# Substitutions in a nanobody against lipoate–protein ligase

The target is lipoate–protein ligase from a Desulfurococcaceae archaeon.

Target sequence: MAHGYSRGENLKTYSVTLRFTKTVKLDVVFTESCAIEDVQISGDFFVYPEEALEVLENMLKGCSTTKCVEEAFSSIRKATILGFDLDSLRNKVVEALSTCSSHLPG

Starting nanobody, numbered sequentially along the chain: EVQLLESGGGLVQPGGSLRLSCAASGRTSSILAVGWFRQAPGKGREFVATIVLLFAVTYYGDSVKGRFTISRDNSKNTAYLQMNSLRAEDTAVYYCAALGRGYRGIRSAESYNYWGQGTQVTVSS

Backbone model:
């Protein structure tokens, strides 16, 4: 399975670890309302300038909509990335958000 | 600590233009984005525009898209809001804001760590 979905330790957050590629993974923590609380992209890849991933991760915090996620990824569209595809990563984040949202009460 | 100082507000006729400035001082290297919000009497703060500094990528509120332009001058730690085709409904106090950490989306006022004092823009015939 290329990605998985698991609950966090308490009722306030959900943690998801997604194997995005063979060498790259995505870790997302969601609040109970499915806003992104934290995100980390790790593995074997190159990003230039190196600040671009930090910007992306900070821009994603607080996102609860597809539009918010798309805006975050747009903020670094000029970065050079080797080892993963930025649009594919965006799609995985959107999928994780959608999956989290499908488990919301009401 | 970051301090923000707005300038450039004033009285202008409908259809006119104004340019607002936001000068940043202090530990400005920690700022990820600079933006503008506005507040009309009796209303909450409305997102106007933000520039994310790394690649100068800009975002606009729906009510101002196509009429307002946000930009920055790296050499002066200054962001600008060029407001064209002004309308009566643009009348508000305009606040400059800067995002450092604790980001919750560029359109949410709660994401912004630092705020200026505001500058009045009045669009009236």
């Amino acid at each position: 399975m290329a990605h998985g979905y698991s609950r966090g330790e308490n009722l306030k957050t959900y943690s998801v670890t997604l194997r995005f590629t063979k060498t790259v993974k995505l870790d997302v923590v969601f609040t109970e309302s499915c806003a992104i609380e934290d995100v980390q992209i790790s593995g074997d890849f190159f990003v230039y300038p190196e600040e671009a991933l930090e910007v992306l991760e900070n821009m994603l915090k607080g996102c609860s909509t597809t539009k918010c996620v798309e805006e975050a990824f747009s903020s670094i569209r000029k970065a050079t990335i080797l080892g993963f595809d930025l649009d594919s990563l965006r799609n995985k984040v959107v999928e994780a958000l959608s999956t989290c949202s499908s488990h919301l009460p009401g | 600590e970051v301090q923000l100082l707005e300038s450039g507000g004033g009285l202008v006729q409908p259809g006119g233009s104004l340019r607002l400035s936001c000068a940043a001082s202090g530990r400005t290297s920690s700022i990820l984005a600079v933006g503008w919000f506005r507040q009309a009497p009796g209303k909450g703060r409305e997102f106007v525009a933000t520039i994310v500094l790394l690649f100068a990528v800009t975002y606009y509120g729906d009510s101002v898209k196509g009429r307002f332009t946000i930009s920055r001058d790296n050499s002066k730690n200054t962001a600008y809001l060029q407001m064209n085709s002004l309308r009566a409904e643009d009348t508000a106090v305009y606040y400059c804001a800067a995002l450092g950490r604790g980001y919750r989306g560029i359109r949410s006022a709660e994401s912004y760590n630092y705020w200026g004092q505001g500058t009045q823009v009045t669009v009236s015939s």

All structures and binding changes described here are computational predictions, not experimental observations.

## G105A and R107G

The starting design, our first incumbent, takes G105A and R107G in CDR3, and predicted binding is severely impaired. Binder G105 originally grazes target K61 and C68, while R107 forms a salt bridge with target E71 close to the like-charged K67. The variant has no reliable pose. Losing the bridge or restricting the loop at 105 could each be responsible.

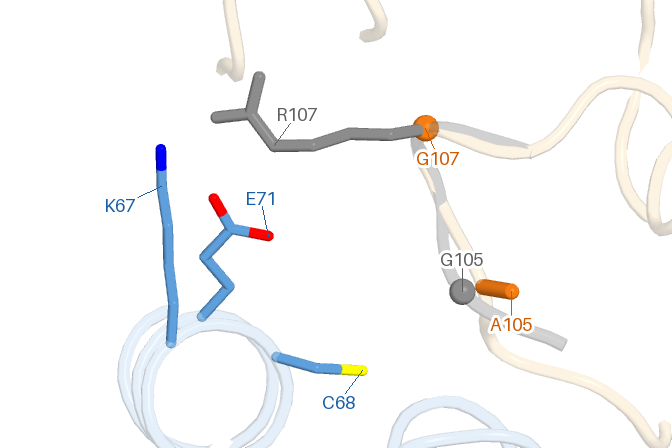
G105A and R107G overlaid on the incumbent's pose near target K67, C68 and E71, with old side chains gray, new ones orange and target residues blue. Each close-up shows one of several predicted models, with close polar atoms joined by dashes; the description keeps to bonds found in a majority of the models.

## F55W and Y59F

With F55W and Y59F in CDR2, the binder is predicted to grip the target worse. In the incumbent, F55 nestles against target P49, I76, K78 and A79, and Y59 hydrogen-bonds to the backbone of target E71. One ring grows and the other loses its hydroxyl, but the variant's placement is uncertain and the effects are entangled.

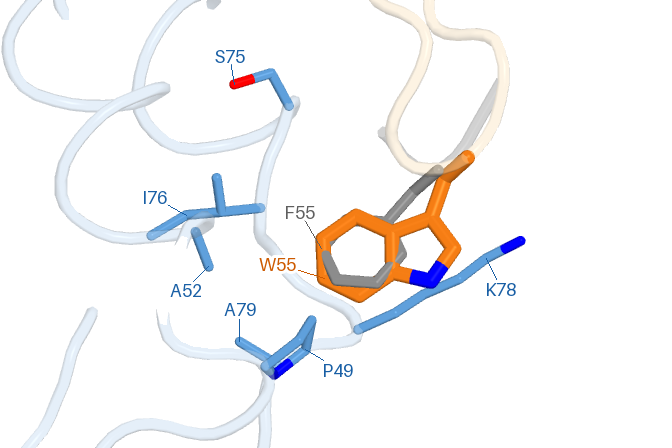
F55W beside target P49, I76, K78 and A79.

## F55Y

With F55Y in place, modelled binding is far weaker than the incumbent's, and no dependable pose emerges. Tyrosine adds only a hydroxyl. The largely nonpolar patch around target P49, I76 and A79 may bury that group without offering it a partner.

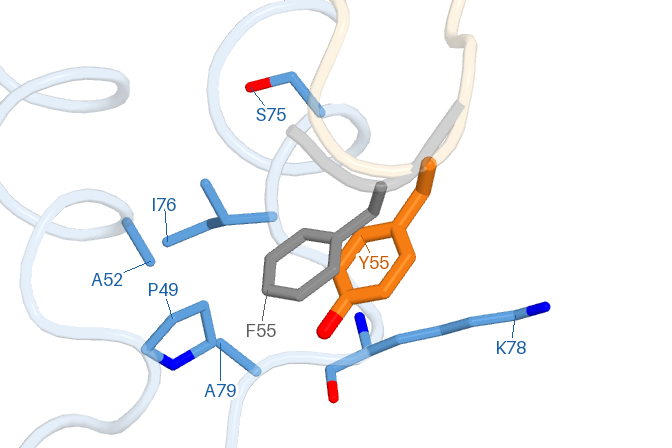
F55Y beside target P49, I76, K78 and A79.

## L32F

In the L32F variant, predicted recognition of the target is much poorer than in the incumbent. Binder L32, in CDR1, rests against N58 on a target helix. A rigid ring may not fit there, though the variant cannot be placed well enough to tell.

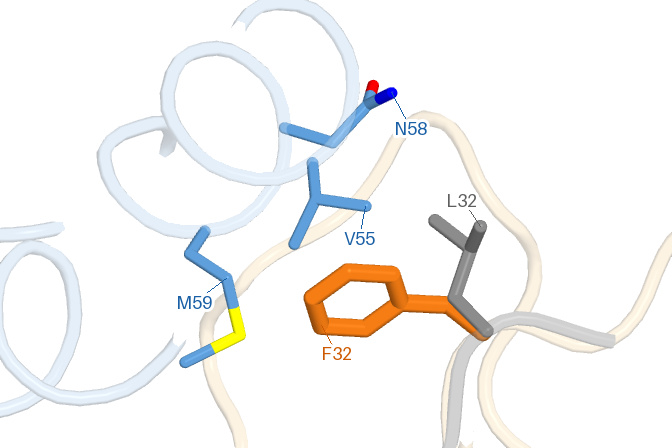
L32F overlaid on the incumbent's pose near target V55, N58 and M59.

## V52I and G100L

The binder receives V52I and G100L, and a large loss of computed binding follows. V52 in CDR2 sits against target M59 and S75, whereas G100 in CDR3 makes no lasting contact. Extra bulk could crowd the interface or reshape CDR3, and the uncertain pose leaves both possibilities open.

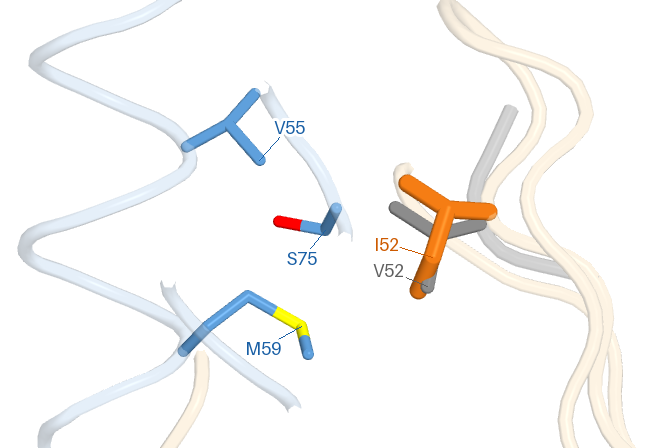
V52I overlaid on the incumbent's pose near target V55, M59 and S75.

## L32A and V52R

With L32A and V52R, the binder's expected grip is far worse, and its position is unresolved. Alanine trims away most of the side chain that meets target N58, while arginine puts a long, charged group where valine meets target M59 and S75. Either could spoil the fit.

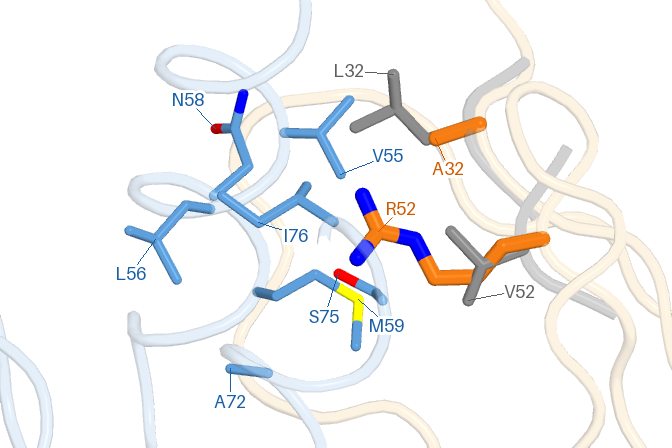
L32A and V52R overlaid on the incumbent's pose near target N58, M59 and S75.

## L54H and Y59F

With L54H and Y59F in place, predicted binding is much weaker than the incumbent's, with no trustworthy pose. Binder L54 in CDR2 lies along target E51, A52 and V55. Polar histidine may suit this partly greasy helix surface poorly, although binder Y59 loses its hydroxyl at the same time.

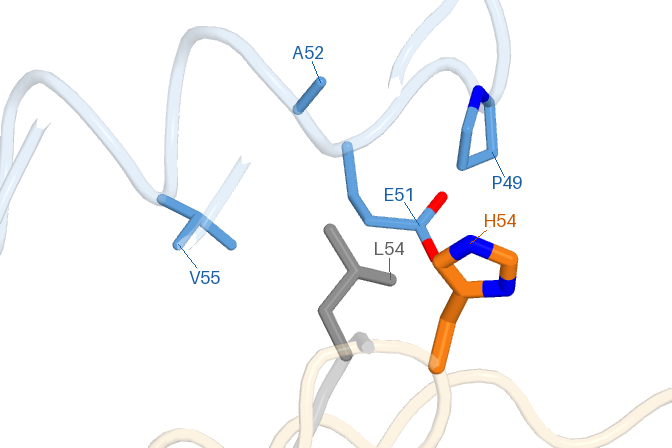
L54H beside target P49, E51, A52 and V55.

## F55W

In the variant with F55W alone, computed recognition is poorer than in the incumbent, so tryptophan could account for the earlier F55W and Y59F result. The pose is again unclear. The penalty is milder than tyrosine's, suggesting that the patch around target P49 and I76 tolerates extra bulk better than a hydroxyl.

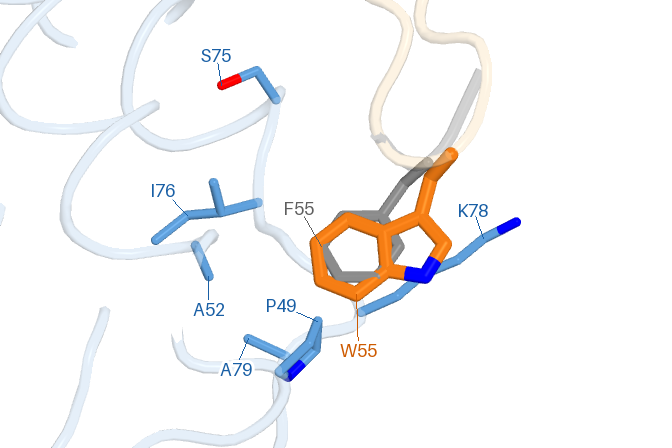
F55W beside target P49, I76, K78 and A79.

## F55H and V57Q

F55H and V57Q change CDR2, and predicted binding drops sharply. Both replace nonpolar side chains with polar ones, at the target's P49 and I76 patch and beside its S75, respectively. Lost hydrophobic packing is a plausible cause, but there is no settled pose to confirm it.

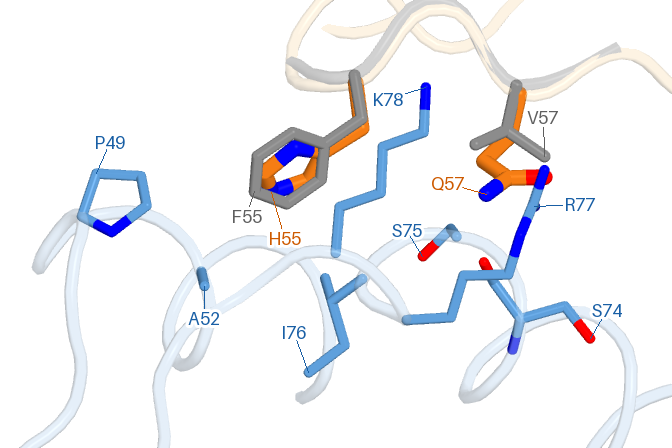
F55H and V57Q overlaid on the incumbent's pose near target P49, S75, I76 and K78.

## F55T and Y103S

With F55T and Y103S, the modelled grip is far worse, and the binder finds no convincing placement. Small polar groups replace both the CDR2 phenyl ring and the CDR3 tyrosine that leans on target N58 and M59, probably leaving gaps at both sites.

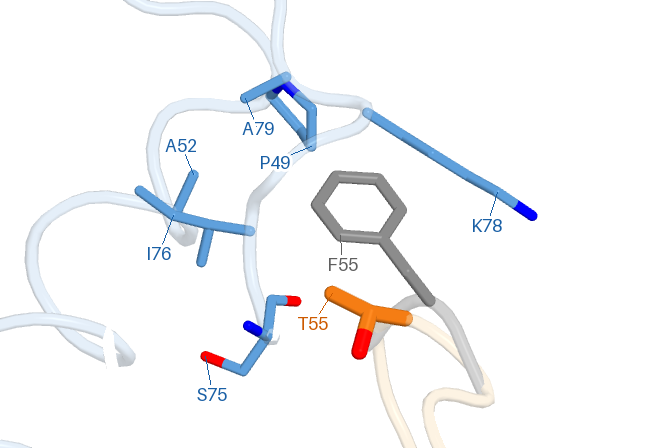
F55T overlaid on the incumbent's pose near target P49, I76, K78 and A79.

## R104A

With R104A in CDR3, predicted binding is stronger than the incumbent's. The arginine only brushes target K61 and G62, and alanine keeps a faint contact with G62. Elsewhere, binder Y59 gains a hydrogen bond to target S74, and binder Y103 comes off target M59. Removing a positive charge near target K61 may help, though the contacts give no clear explanation. This variant becomes the incumbent.

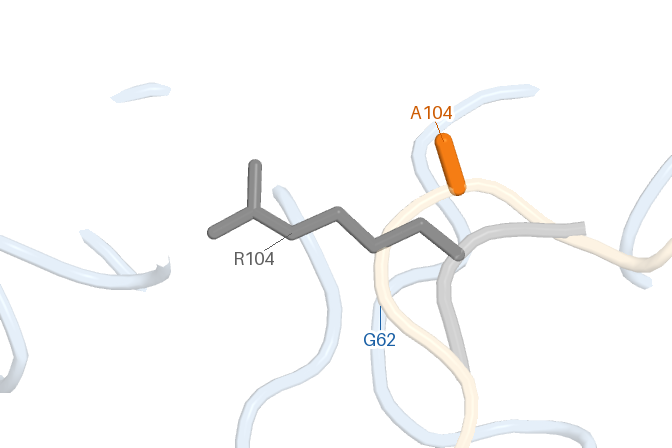
R104A near target G62, with the previous binder overlaid on the new pose.

## R101G and R107D

In the variant adding R101G and R107D to CDR3, predicted recognition is poorer than in the incumbent. Binder R101 has no stable contact, and its replacement merely skims target N58. D107 gives up arginine's salt bridge to target E71 without finding a new partner, and binder Y59 loses hydrogen bonds to target S74 and the S75 backbone. These uncompensated losses may explain the decline.

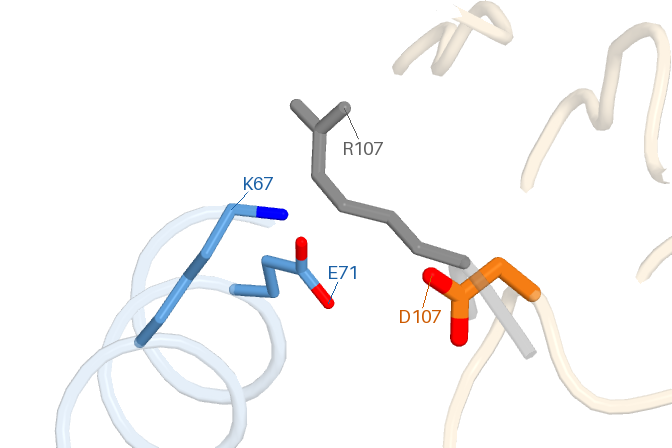
R107D near target K67 and E71.

## Y103H and R107D

The binder takes Y103H and R107D, and predicted binding is greatly enhanced. The incumbent's Y103 only grazes target K61 and G62. H103 instead settles against target M59 and C68 and hydrogen-bonds to E71 and the M59 backbone, while its own backbone pairs with those of target K61 and C63.

Binder D107 now forms a salt bridge with target K67, whose charge matched the old arginine's. Binder G102 and I106 gain backbone hydrogen bonds to target N58 and E71, respectively, although Y59 loses its bonds to target S74 and S75.

The smaller ring may let CDR3 seat more closely and bring aspartate within reach of the lysine, but neither substitution is tested alone. Both join R104A in the new incumbent.

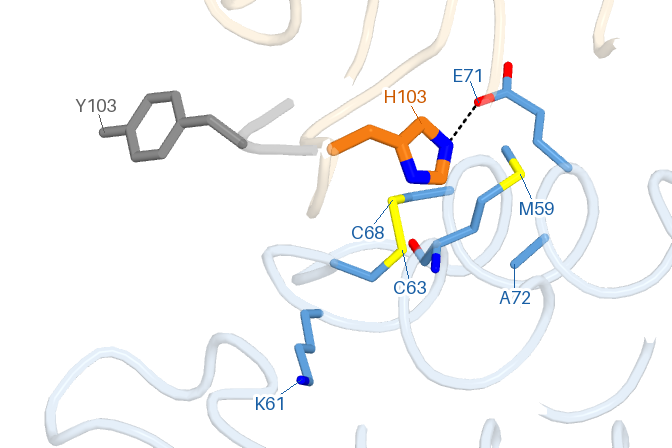
Y103H among target M59, K61, C63, C68 and E71, with the previous binder overlaid on the new pose.

## L32Q

With L32Q, the binder is expected to grip the target far worse. Glutamine keeps leucine's contact with target N58 and adds V55, while binder R101 also reaches N58 and D107 sits near the like-charged target E71. The added contacts do not explain the loss, but that repulsion or the cost of burying an amide might.

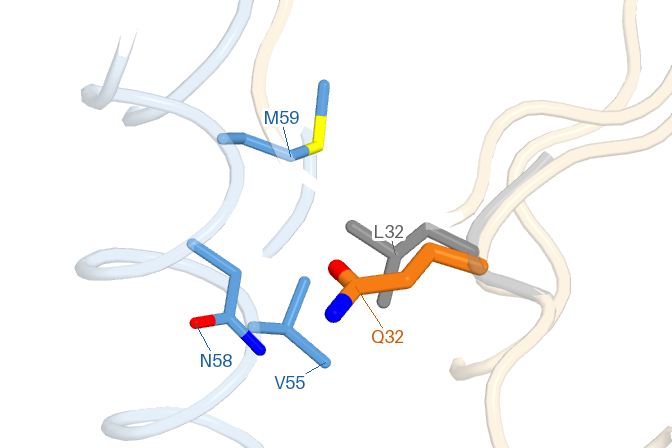
L32Q beside target V55, N58 and M59.

## Y59F

With Y59F in place, computed binding is about the same as the incumbent's. The ring still rests on target E71 but loses its hydrogen bond to that residue's backbone, and binder D107 comes near E71's negative charge. The hydroxyl appears dispensable here, though the incumbent keeps tyrosine.

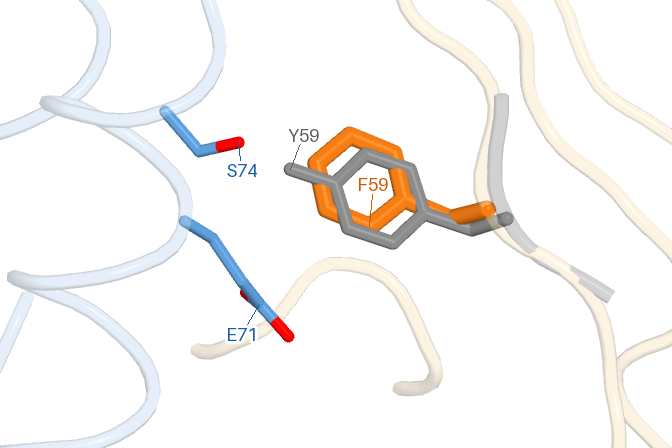
Y59F beside target E71 and S74.

## V57T

In the V57T variant, predicted recognition roughly equals the incumbent's. Valine sits against target S75, whereas the similarly sized threonine touches S74 and S75 only lightly. That packing seems to contribute little, and the substitution is not carried forward.

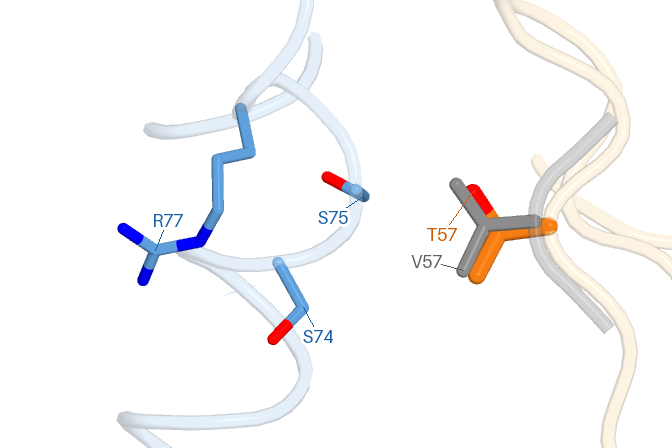
V57T beside target S74, S75 and R77.

## What this target wants from a binder

The best design carries Y103H, R104A and R107D. It has a confidently modelled interface and is predicted to bind far better than the start.

Final sequence: EVQLLESGGGLVQPGGSLRLSCAASGRTSSILAVGWFRQAPGKGREFVATIVLLFAVTYYGDSVKGRFTISRDNSKNTAYLQMNSLRAEDTAVYYCAALGRGHAGIDSAESYNYWGQGTQVTVSS

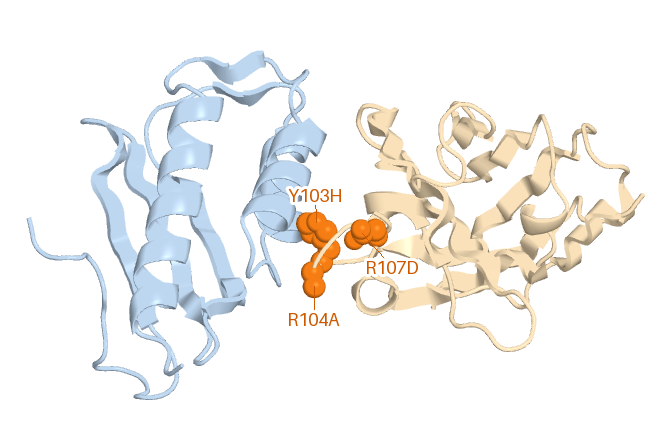
The final complex, with the target pale blue, the binder pale orange and the side chains at Y103H, R104A and R107D as orange spheres.

The predictions favor keeping a closely fitted nonpolar surface on CDR1 and CDR2: L32 against target N58, V52 against target M59 and S75, L54 against target A52 and V55, and F55 against target P49, I76, K78 and A79. Single substitutions argue against larger or more polar side chains at binder positions 32 and 55. The evidence at 52 and 54 comes only from paired changes. Binder positions 57 and 59 are more forgiving, accepting threonine and phenylalanine, respectively.

In CDR3, the predictions favor a small, neutral residue over arginine at 104, and histidine at 103 together with aspartate at 107. That combination hydrogen-bonds the loop to the target's backbone and sets a negative charge against target K67. Both variants that remove R107 without the histidine fare worse, though each carries another substitution, so H103 and D107 are best kept as a pair.